Engineer: An arginine on a loop of the target pairs with acidic side chains of our 70-residue minibinder. The target is a bacterial polymerase/histidinol phosphatase N-terminal domain-containing protein.

Target sequence: MNTYELDIHTHTIASGHGSHATITDMAKAAAAKGLRLLGISDHGPATAGGGKPSYFRGLPQTPKKRLGIEMLYGAEANIMDNNGTLDLDDSILKHLDYTIASLHPAVKPPGTKAENTKAYIAAVKNPYVQIIGHCDDSRYPVDYHALITAAMQYHAVFEINAASLRPDGYRGDTRQNNLTIVHLCKHYHYPFLLSSDSHGTAQIGDFSVITELLQLADISKELILNSDYSLLKKFLNSTFLLC

Starting binder: MKTEYHTVKLGENRSLKIKIEREDGKARVYAELFDNGKVYKYSAEFPEKLLDNFGDYEELLLYVQAVSDN

Folding the sequences together gives this model.
């Protein structure tokens, strides 16, 4: 078995860029890498070429096991404004296994630190959002102290995104931002998620660029949702009661 | 041009009719989904070779929905 059992931030051909892989291709790669669980989280419709609402409506009807791998079906929803608007309706999100909420320059240009922080906080107030996507992006300054407080309150976790840390990354200098994030998670004893952000099959489950950062911050496995399949499942099944 | 038809039962009150037209390296796929008394129609065109990468017709339906003309 891999040290980390799962990867749930991945992109198929339905994301409109960077991937030519079908869901079956992704599952084959995950199985070959020894993952127990794979999540599919294509970009929402505000991304050029991203999945249309009908795609996301169909995902809950799709087999939850492929090639011996447990499948989760989610979305990387685009944050559209500072007030909690996402590019997929709650009527769709409530049926997905999970939702990642992310800021992308082509959809919502960077604002001030206060504006970007407000945008993320408003997004995690949505009960169907469990993951704060690549908020280490240096193009979007963020008050991480304010954001982790909101994340804990609204049952969301930060992702540590491998694509942000790879040499060919385009999110600027993200290393210090990720150190700040993991130090805060350690301080509050609050878990976080490792994500490949693989566009296609090649980087599925590849968290190698994150390992050095985790060692520097002396992070224990109990804080890492990927280290225990049951830990992630309990987190996602822990209903934030929103009625 | 080569044409094929498939009918797939997806569950109680849920079925799928697929028509695939192949020409000049392209596939044109028409999907008709019957779901609890409602009918949904989707169509899309994409490179023919991609058809080999879908594990079943439900996955094909998902992709057609993702890139549909409708």
């Amino acid at each position: 078995m891999n040290t980390y059992e799962l990867d749930i931030h991945t992109h198929t051909i339905a994301s409109g860029h960077g991937s030519h892989a079908t869901i079956t291709d992704m599952a084959k790669a995950a199985a070959a890498k020894g993952l127990r669980l794979l999540g599919i989280s294509d970009h929402g419709p505000a991304t050029a070429g991203g999945g249309k609402p009908s795609y996301f409506r169909g995902l809950p009807q799709t087999p939850k096991k492929r090639l011996g791998i447990e499948m989760l079906y989610g979305a990387e929803a685009n944050i559209m404004d500072n007030n909690g608007t996402l590019d997929l309706d709650d009527s769709i999100l409530k049926h997905l296994d999970y939702t990642i909420a992310s800021l992308h320059p082509a959809v919502k240009p960077p604002g001030t630190k206060a504006e970007n922080t407000k945008a993320y906080i408003a997004a995690v107030k949505n009960p169907y959002v469990q993951i704060i996507g690549h908020c280490d992006d240096s193009r979007y300054p963020v008050d991480y102290h304010a954001l982790i407080t909101a994340a804990m309150q609204y049952h969301a976790v930060f992702e540590i995104n491998a694509a942000s840390l790879r040499p060919d990354g385009y999110r600027g200098d993200t290393r210090q931002n990720n150190l700040t994030i993991v130090h805060l998670c350690k301080h509050y004893h609050y878990p976080f998620l490792l994500s490949s952000d693989s566009h296609g099959t090649a980087q599925i489950g590849d968290f190698s660029v994150i390992t050095e950062l985790l060692q520097l911050a002396d992070i224990s496995k109990e804080l890492i949702l990927n280290s225990d399949y049951s830990l992630l499942k309990k987190f996602l099944n822990s209903t934030f009661l929103l009625c | 041009m080569k044409t094929e038809y498939h009918t797939v039962k997806l569950g109680e009150n849920r079925s799928l009719k697929i028509k695939i037209e192949r020409e000049d390296g392209k596939a044109r796929v028409y999907a008709e989904l019957f779901d609890n008394g409602k009918v949904y129609k989707y169509s899309a065109e994409f490179p023919e070779k991609l058809l080999d990468n879908f594990g079943d017709y439900e996955e094909l339906l998902l992709y057609v929905q993702a890139v549909s003309d409708n």

What are the outcomes based on?

Analyst: Every structure and outcome here is computed, and none is measured. Each round is compared with the parent, meaning the best design so far.

Engineer: The first round swaps N to H at position 53 and D to I at position 56. The binder's N53, in helix 1, hydrogen-bonds to target T22 and D25, while its loop residue D56 forms a salt bridge with that arginine, R66. What happens?

Analyst: The predicted effect is strongly negative, and the parent stays. The binder has no reliable placement on the target, so I cannot describe new contacts or divide the blame between the swaps.

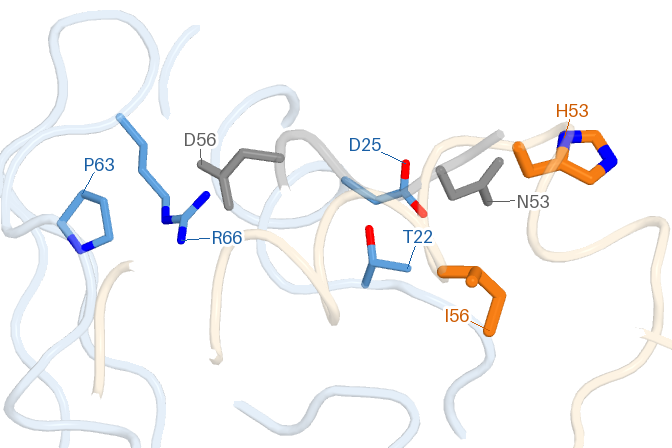
N to H at position 53 and D to I at position 56, laid onto the parent's pose, with old side chains gray, new ones orange and target T22, D25, P63 and R66 blue. Only one of the repeated predictions is pictured each time, with dashes for its possible hydrogen bonds; the description keeps to bonds found in a majority of the models.

Engineer: What about D to I at position 56 alone, replacing that partner of target R66?

Analyst: Again a large predicted loss, with no dependable pose, so this swap is damaging by itself. Aspartate suits turns and polar surroundings, and a branched hydrophobic side chain may upset both the loop's shape and its pairing with the target.

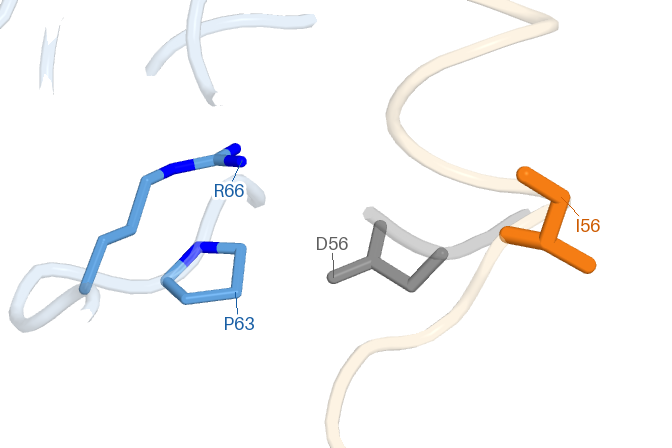
D to I at position 56, beside target P63 and R66.

Engineer: Next come E to Q at position 59 and A to G at position 66, both in helix 2. The binder's E59 hydrogen-bonds to target T22 and T24 and the backbone of I23 and T24, and forms a salt bridge with R66. Its A66 rests against target Y55.

Analyst: Predicted affinity decreases, and the placement is uncertain. Glutamine lacks the charge for a salt bridge, while glycine gives up a methyl group and tends to loosen helices. Either could be responsible.

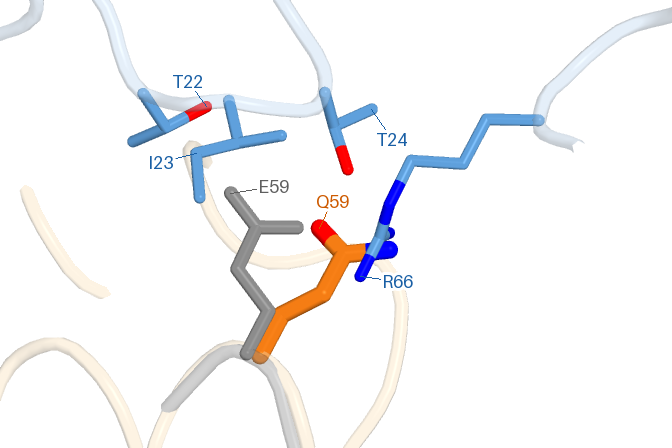
E to Q at position 59, laid onto the parent's pose, with target T22, I23, T24 and R66.

Engineer: And Y to F at position 63? This helix 2 tyrosine leans on target I13.

Analyst: The prediction is essentially unchanged, so the parent is kept. Phenylalanine meets target I13 too, which suggests that the hydroxyl adds little.

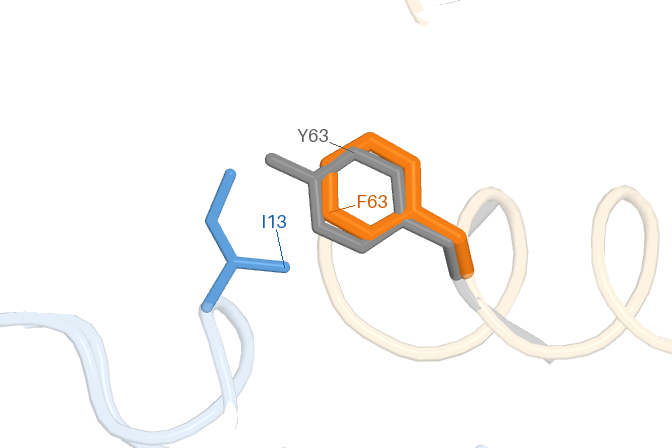
Y to F at position 63, next to target I13.

Engineer: Now take Y to L at position 42, in strand 4, with V to A at position 67, in helix 2. The old residues only graze target S54 and K52, respectively.

Analyst: The predicted effect is neutral, and neither swap is retained. Neither new side chain holds a steady target contact. Elsewhere, binder E58 gains contact with target P63, while binder N53 loses its backbone hydrogen bond to target T22 and its packing against T22 and D25. These shifts may offset each other or simply matter little.

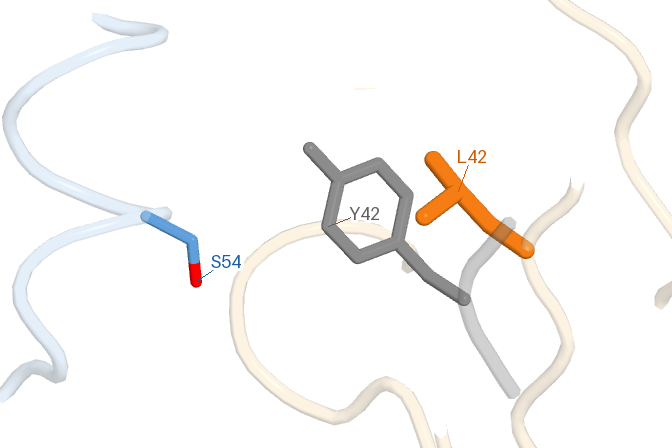
Y to L at position 42, near target S54.

Engineer: The binder's R14, in strand 2, lies against target Q61. How does R to L at position 14 fare?

Analyst: Predicted affinity holds level, and the parent remains. Leucine just brushes target Q61, so the arginine's closer contact seems dispensable.

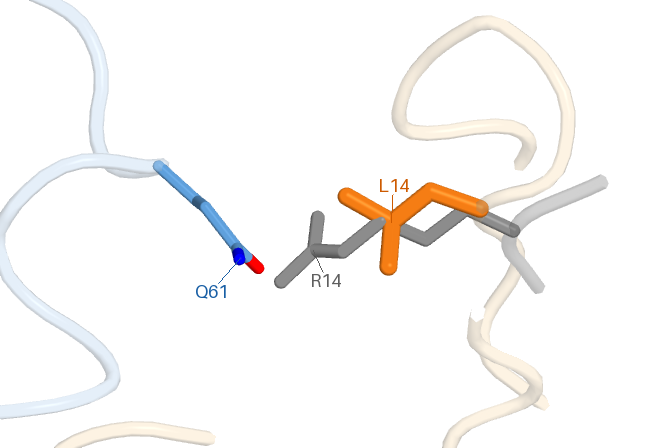
R to L at position 14, with target Q61.

Engineer: Consider L to Y at position 50 with E to F at position 59. The binder's L50, in helix 1, touches target I13 and T22, and its E59 is bonded to target T22, I23, T24 and R66.

Analyst: That gives a predicted loss and no trustworthy pose. A phenyl ring cannot supply the carboxylate's hydrogen bonds or charge, which is a plausible cause, although the bulkier residue at position 50 could contribute.

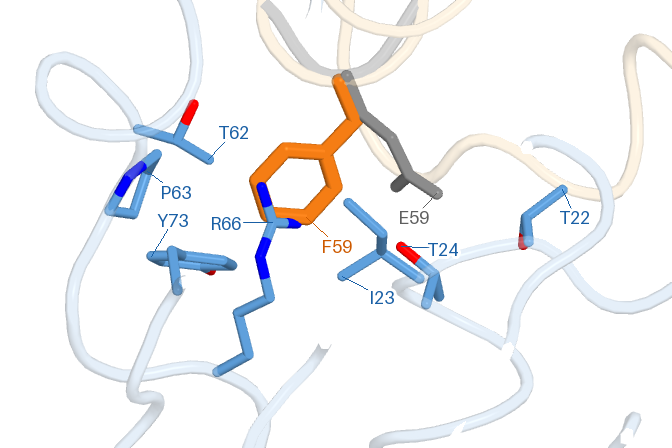
E to F at position 59, laid onto the parent's pose, among target residues including T22, I23, T24 and R66.

Engineer: What does R to S at position 14 do, at the same contact with target Q61?

Analyst: It makes no appreciable difference to the prediction, and arginine stays. Serine has no lasting contact with the target, further evidence that this position contributes little in this parent.

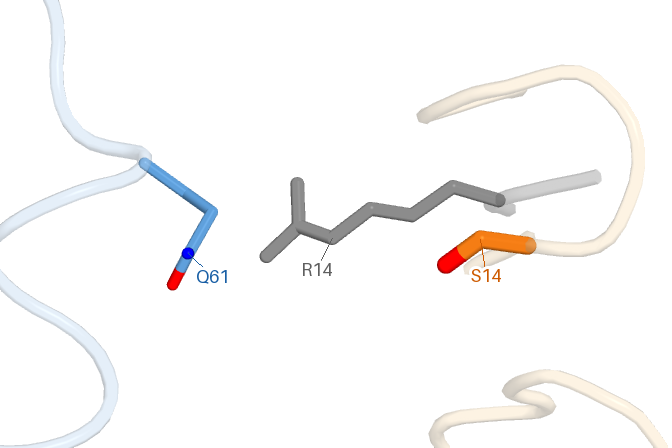
R to S at position 14, with target Q61.

Engineer: This round pairs E to Q at position 59 with Y to I at position 63. The glutamate engages target T22 through T24 and R66, and the tyrosine sits on target I13.

Analyst: The predicted effect is negative, and the binder's position is unresolved. Both rounds with glutamine at position 59 fall behind, hinting that the charge matters. Each includes a second swap, however, and here losing the ring may also hurt.

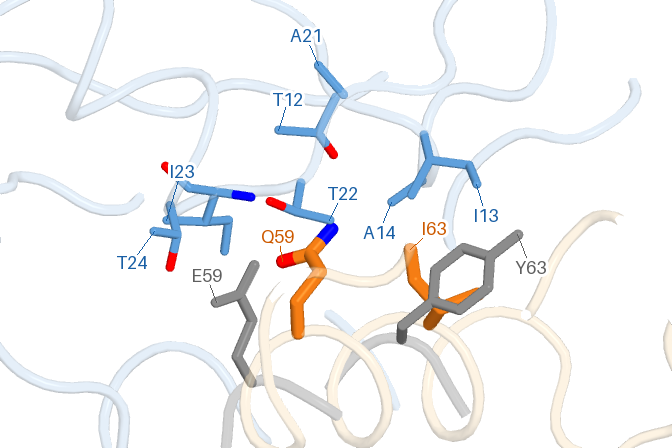
E to Q at position 59 and Y to I at position 63, with target residues including I13, A14, T22, I23 and T24.

Engineer: In the loop after helix 2, the binder's S68 makes a backbone hydrogen bond to target K52. What follows from S to N at position 68?

Analyst: Predicted affinity increases, and this becomes the parent. The binder's N68 keeps the same backbone bond, while its D56 loses the salt bridge with target R66. The contacts do not explain the gain. They do suggest that isoleucine at position 56 costs something beyond that bridge.

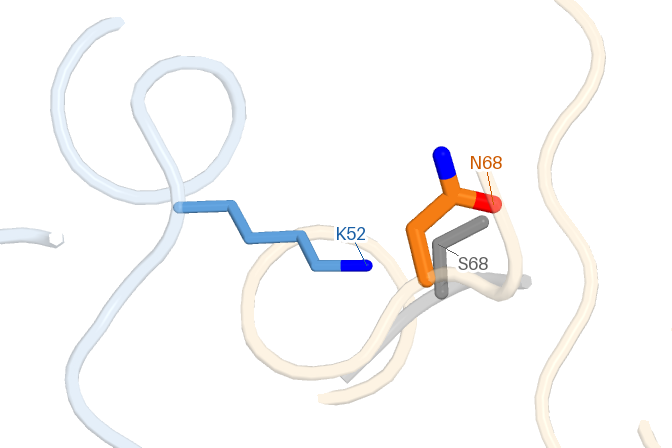
S to N at position 68, beside target K52.

Engineer: In this parent, binder R14 both touches and hydrogen-bonds to target Q61, and binder Y63 still meets target I13. The swaps are R to Q at position 14 and Y to V at position 63.

Analyst: A large predicted loss results. The binder's Q14 has no stable contact, though its V63 still reaches target I13. Binder L50 comes away from I13, and binder N53 loses its packing against target T22 and its hydrogen bond to D25. Valine may be too small to support the surrounding interface, but this round does not isolate it.

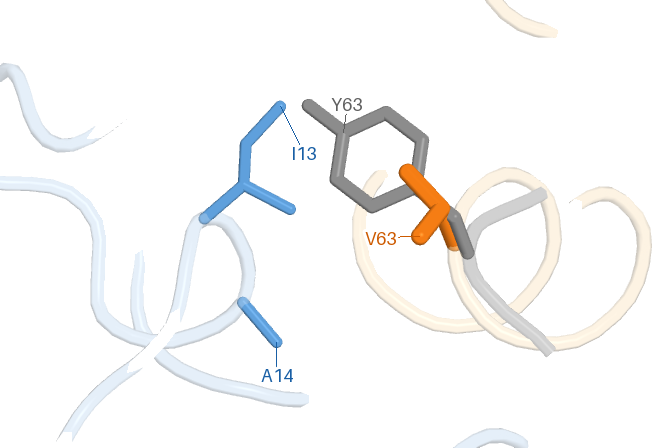
Y to V at position 63, with target I13 and A14.

Engineer: How about E to F at position 58 with Q to L at position 65, both in helix 2? The glutamate skims target Q61, T62 and P63. The glutamine lies against target S54 and bonds to it through the binder's backbone.

Analyst: Predicted affinity stays about where it is, so neither swap carries forward. Binder F58 settles against target Q61 and T62, binder L65 preserves both interactions with target S54, and binder R14 stops packing against Q61. The ring may merely trade one contact for another.

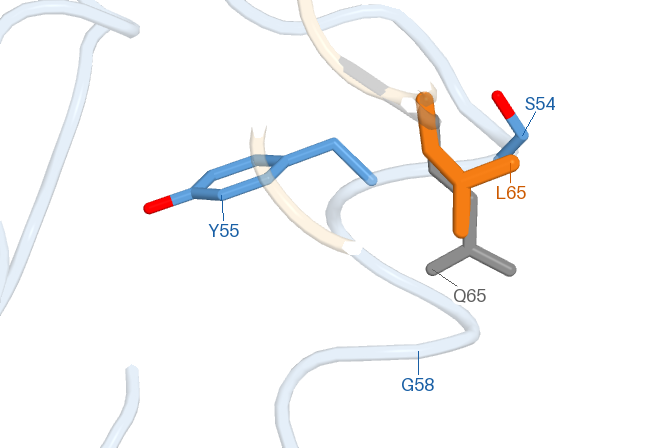
Q to L at position 65, with target S54, Y55 and G58.

Engineer: And Y to L at position 63 by itself, where the ring meets target I13?

Analyst: Predicted affinity decreases sharply, leaving no credible pose. Phenylalanine is tolerated here, whereas designs with leucine, isoleucine or valine all fall behind. Only leucine among those three appears alone, but I infer that the site favors a broad aromatic ring and that hydrophobicity is not enough.

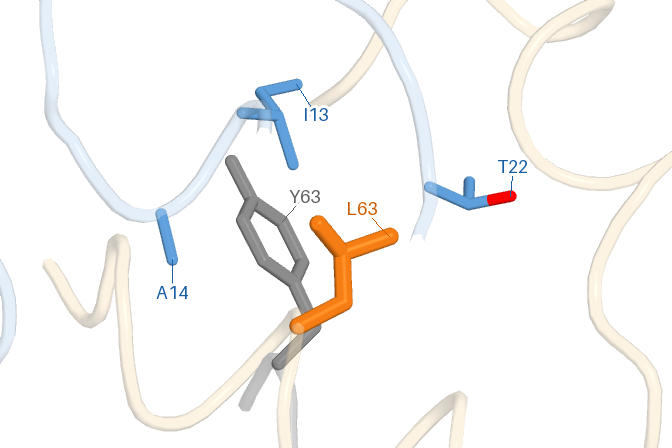
Y to L at position 63, with target I13, A14 and T22.

Engineer: Next are D to Q at position 35 and E to D at position 59. The binder's D35, in strand 3, scarcely reaches target Q61, and its E59 has the bonds to target T22, I23, T24 and R66.

Analyst: The predicted effect is strongly positive, and both swaps enter the parent. Binder Q35 now rests on target Q61. Binder D59 keeps the hydrogen bonds to target T22 and T24 and the bridge to R66, but leaves I23 and packs against T22.

The binder's L50 gains contact with target H20, and its N53 moves from target T22 to bond with the backbone of H20. Its R14 now bonds to the backbone of target Q61. A shorter acid may let the binder seat more snugly while keeping its charge, but the credit cannot be split between the swaps.

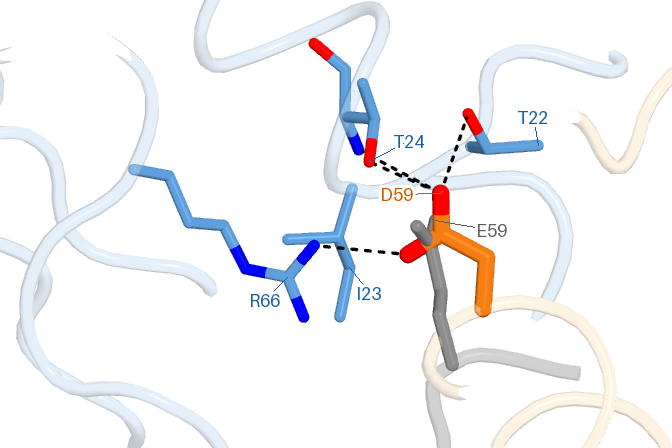
E to D at position 59, with target T22, I23, T24 and R66.

Engineer: Now L to F at position 50 comes with Q to Y at position 65. The leucine contacts target I13 and H20, and the glutamine contacts target S54.

Analyst: The predicted loss is large, and the parent stands. The binder adopts a different pose, with its F50 against target R57, G58 and Q61. Its Y65 lies on target I13, H20 and T22 and bonds to the backbone of H20. The two positions have roughly exchanged patches, perhaps because one or both rings fit poorly in the original arrangement.

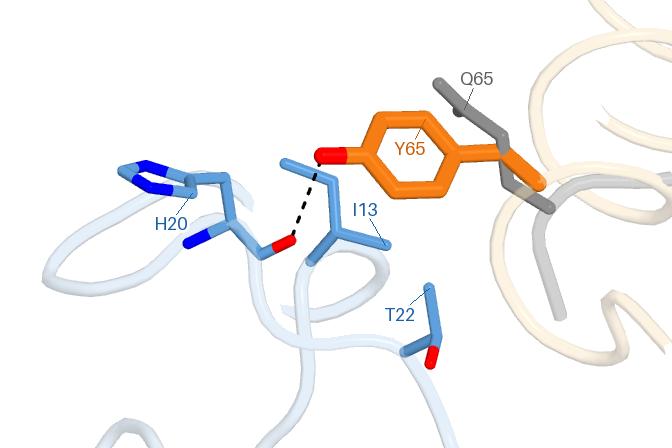
Q to Y at position 65, with the parent laid onto the new pose, beside target I13, H20 and T22.

Engineer: What about Q to M at position 65 with V to L at position 67? The glutamine has its packing and backbone bond with target S54, and the valine lightly touches target K52.

Analyst: There is a predicted gain, and both swaps are kept. Binder M65 maintains the interactions with target S54 and extends to G58, which binder L62 no longer touches. Binder L67 still only grazes target K52. Flexible methionine may fit the target helix well, and leucine favors a helix more than valine does, so either could help.

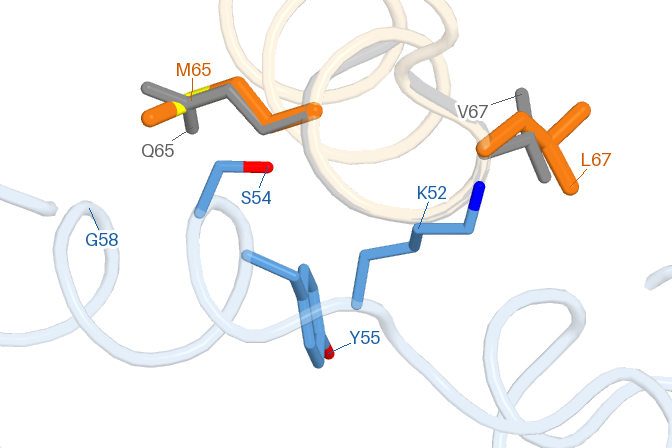
Q to M at position 65 and V to L at position 67, with target K52, S54, Y55 and G58.

Engineer: Which design comes out best overall?

Analyst: That one, with a confidently modelled interface and a large predicted gain over the start. It carries Q35, D59, M65, L67 and N68.

Final binder: MKTEYHTVKLGENRSLKIKIEREDGKARVYAELFQNGKVYKYSAEFPEKLLDNFGDYEDLLLYVMALNDN

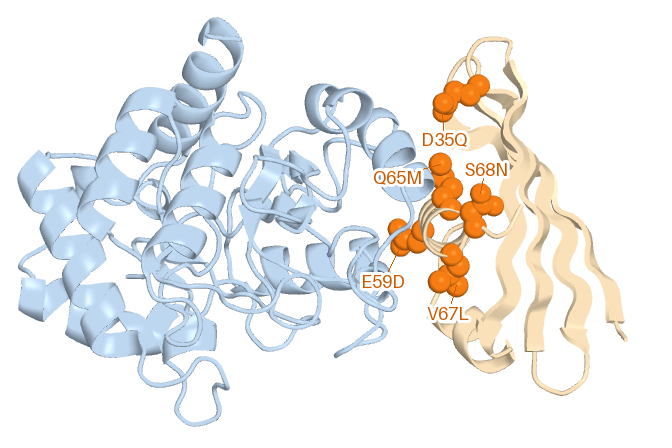
The final complex, with the target pale blue, the binder pale orange and side chains that differ from the start as orange spheres.

Engineer: So what does this target want from a binder?

Analyst: The predictions favor an acid at binder position 59, facing target T22, T24 and R66, with aspartate in the best design. They also favor an aromatic ring at position 63 against target I13, and aspartate over isoleucine in the loop at position 56. Binder L62 and A66 cover target Y55, and binder L50 meets target I13 and H20, though none is varied alone.

Glutamine at binder position 35 and methionine at 65 add packing, but their predicted gains are shared with partner swaps. Asparagine at 68 is favored for unclear reasons, while positions 14, 42, 58 and 67 appear tolerant. The predictions argue against an aliphatic residue at 63 and, less certainly because those swaps come in pairs, against an uncharged residue at 59 or rings at both 50 and 65.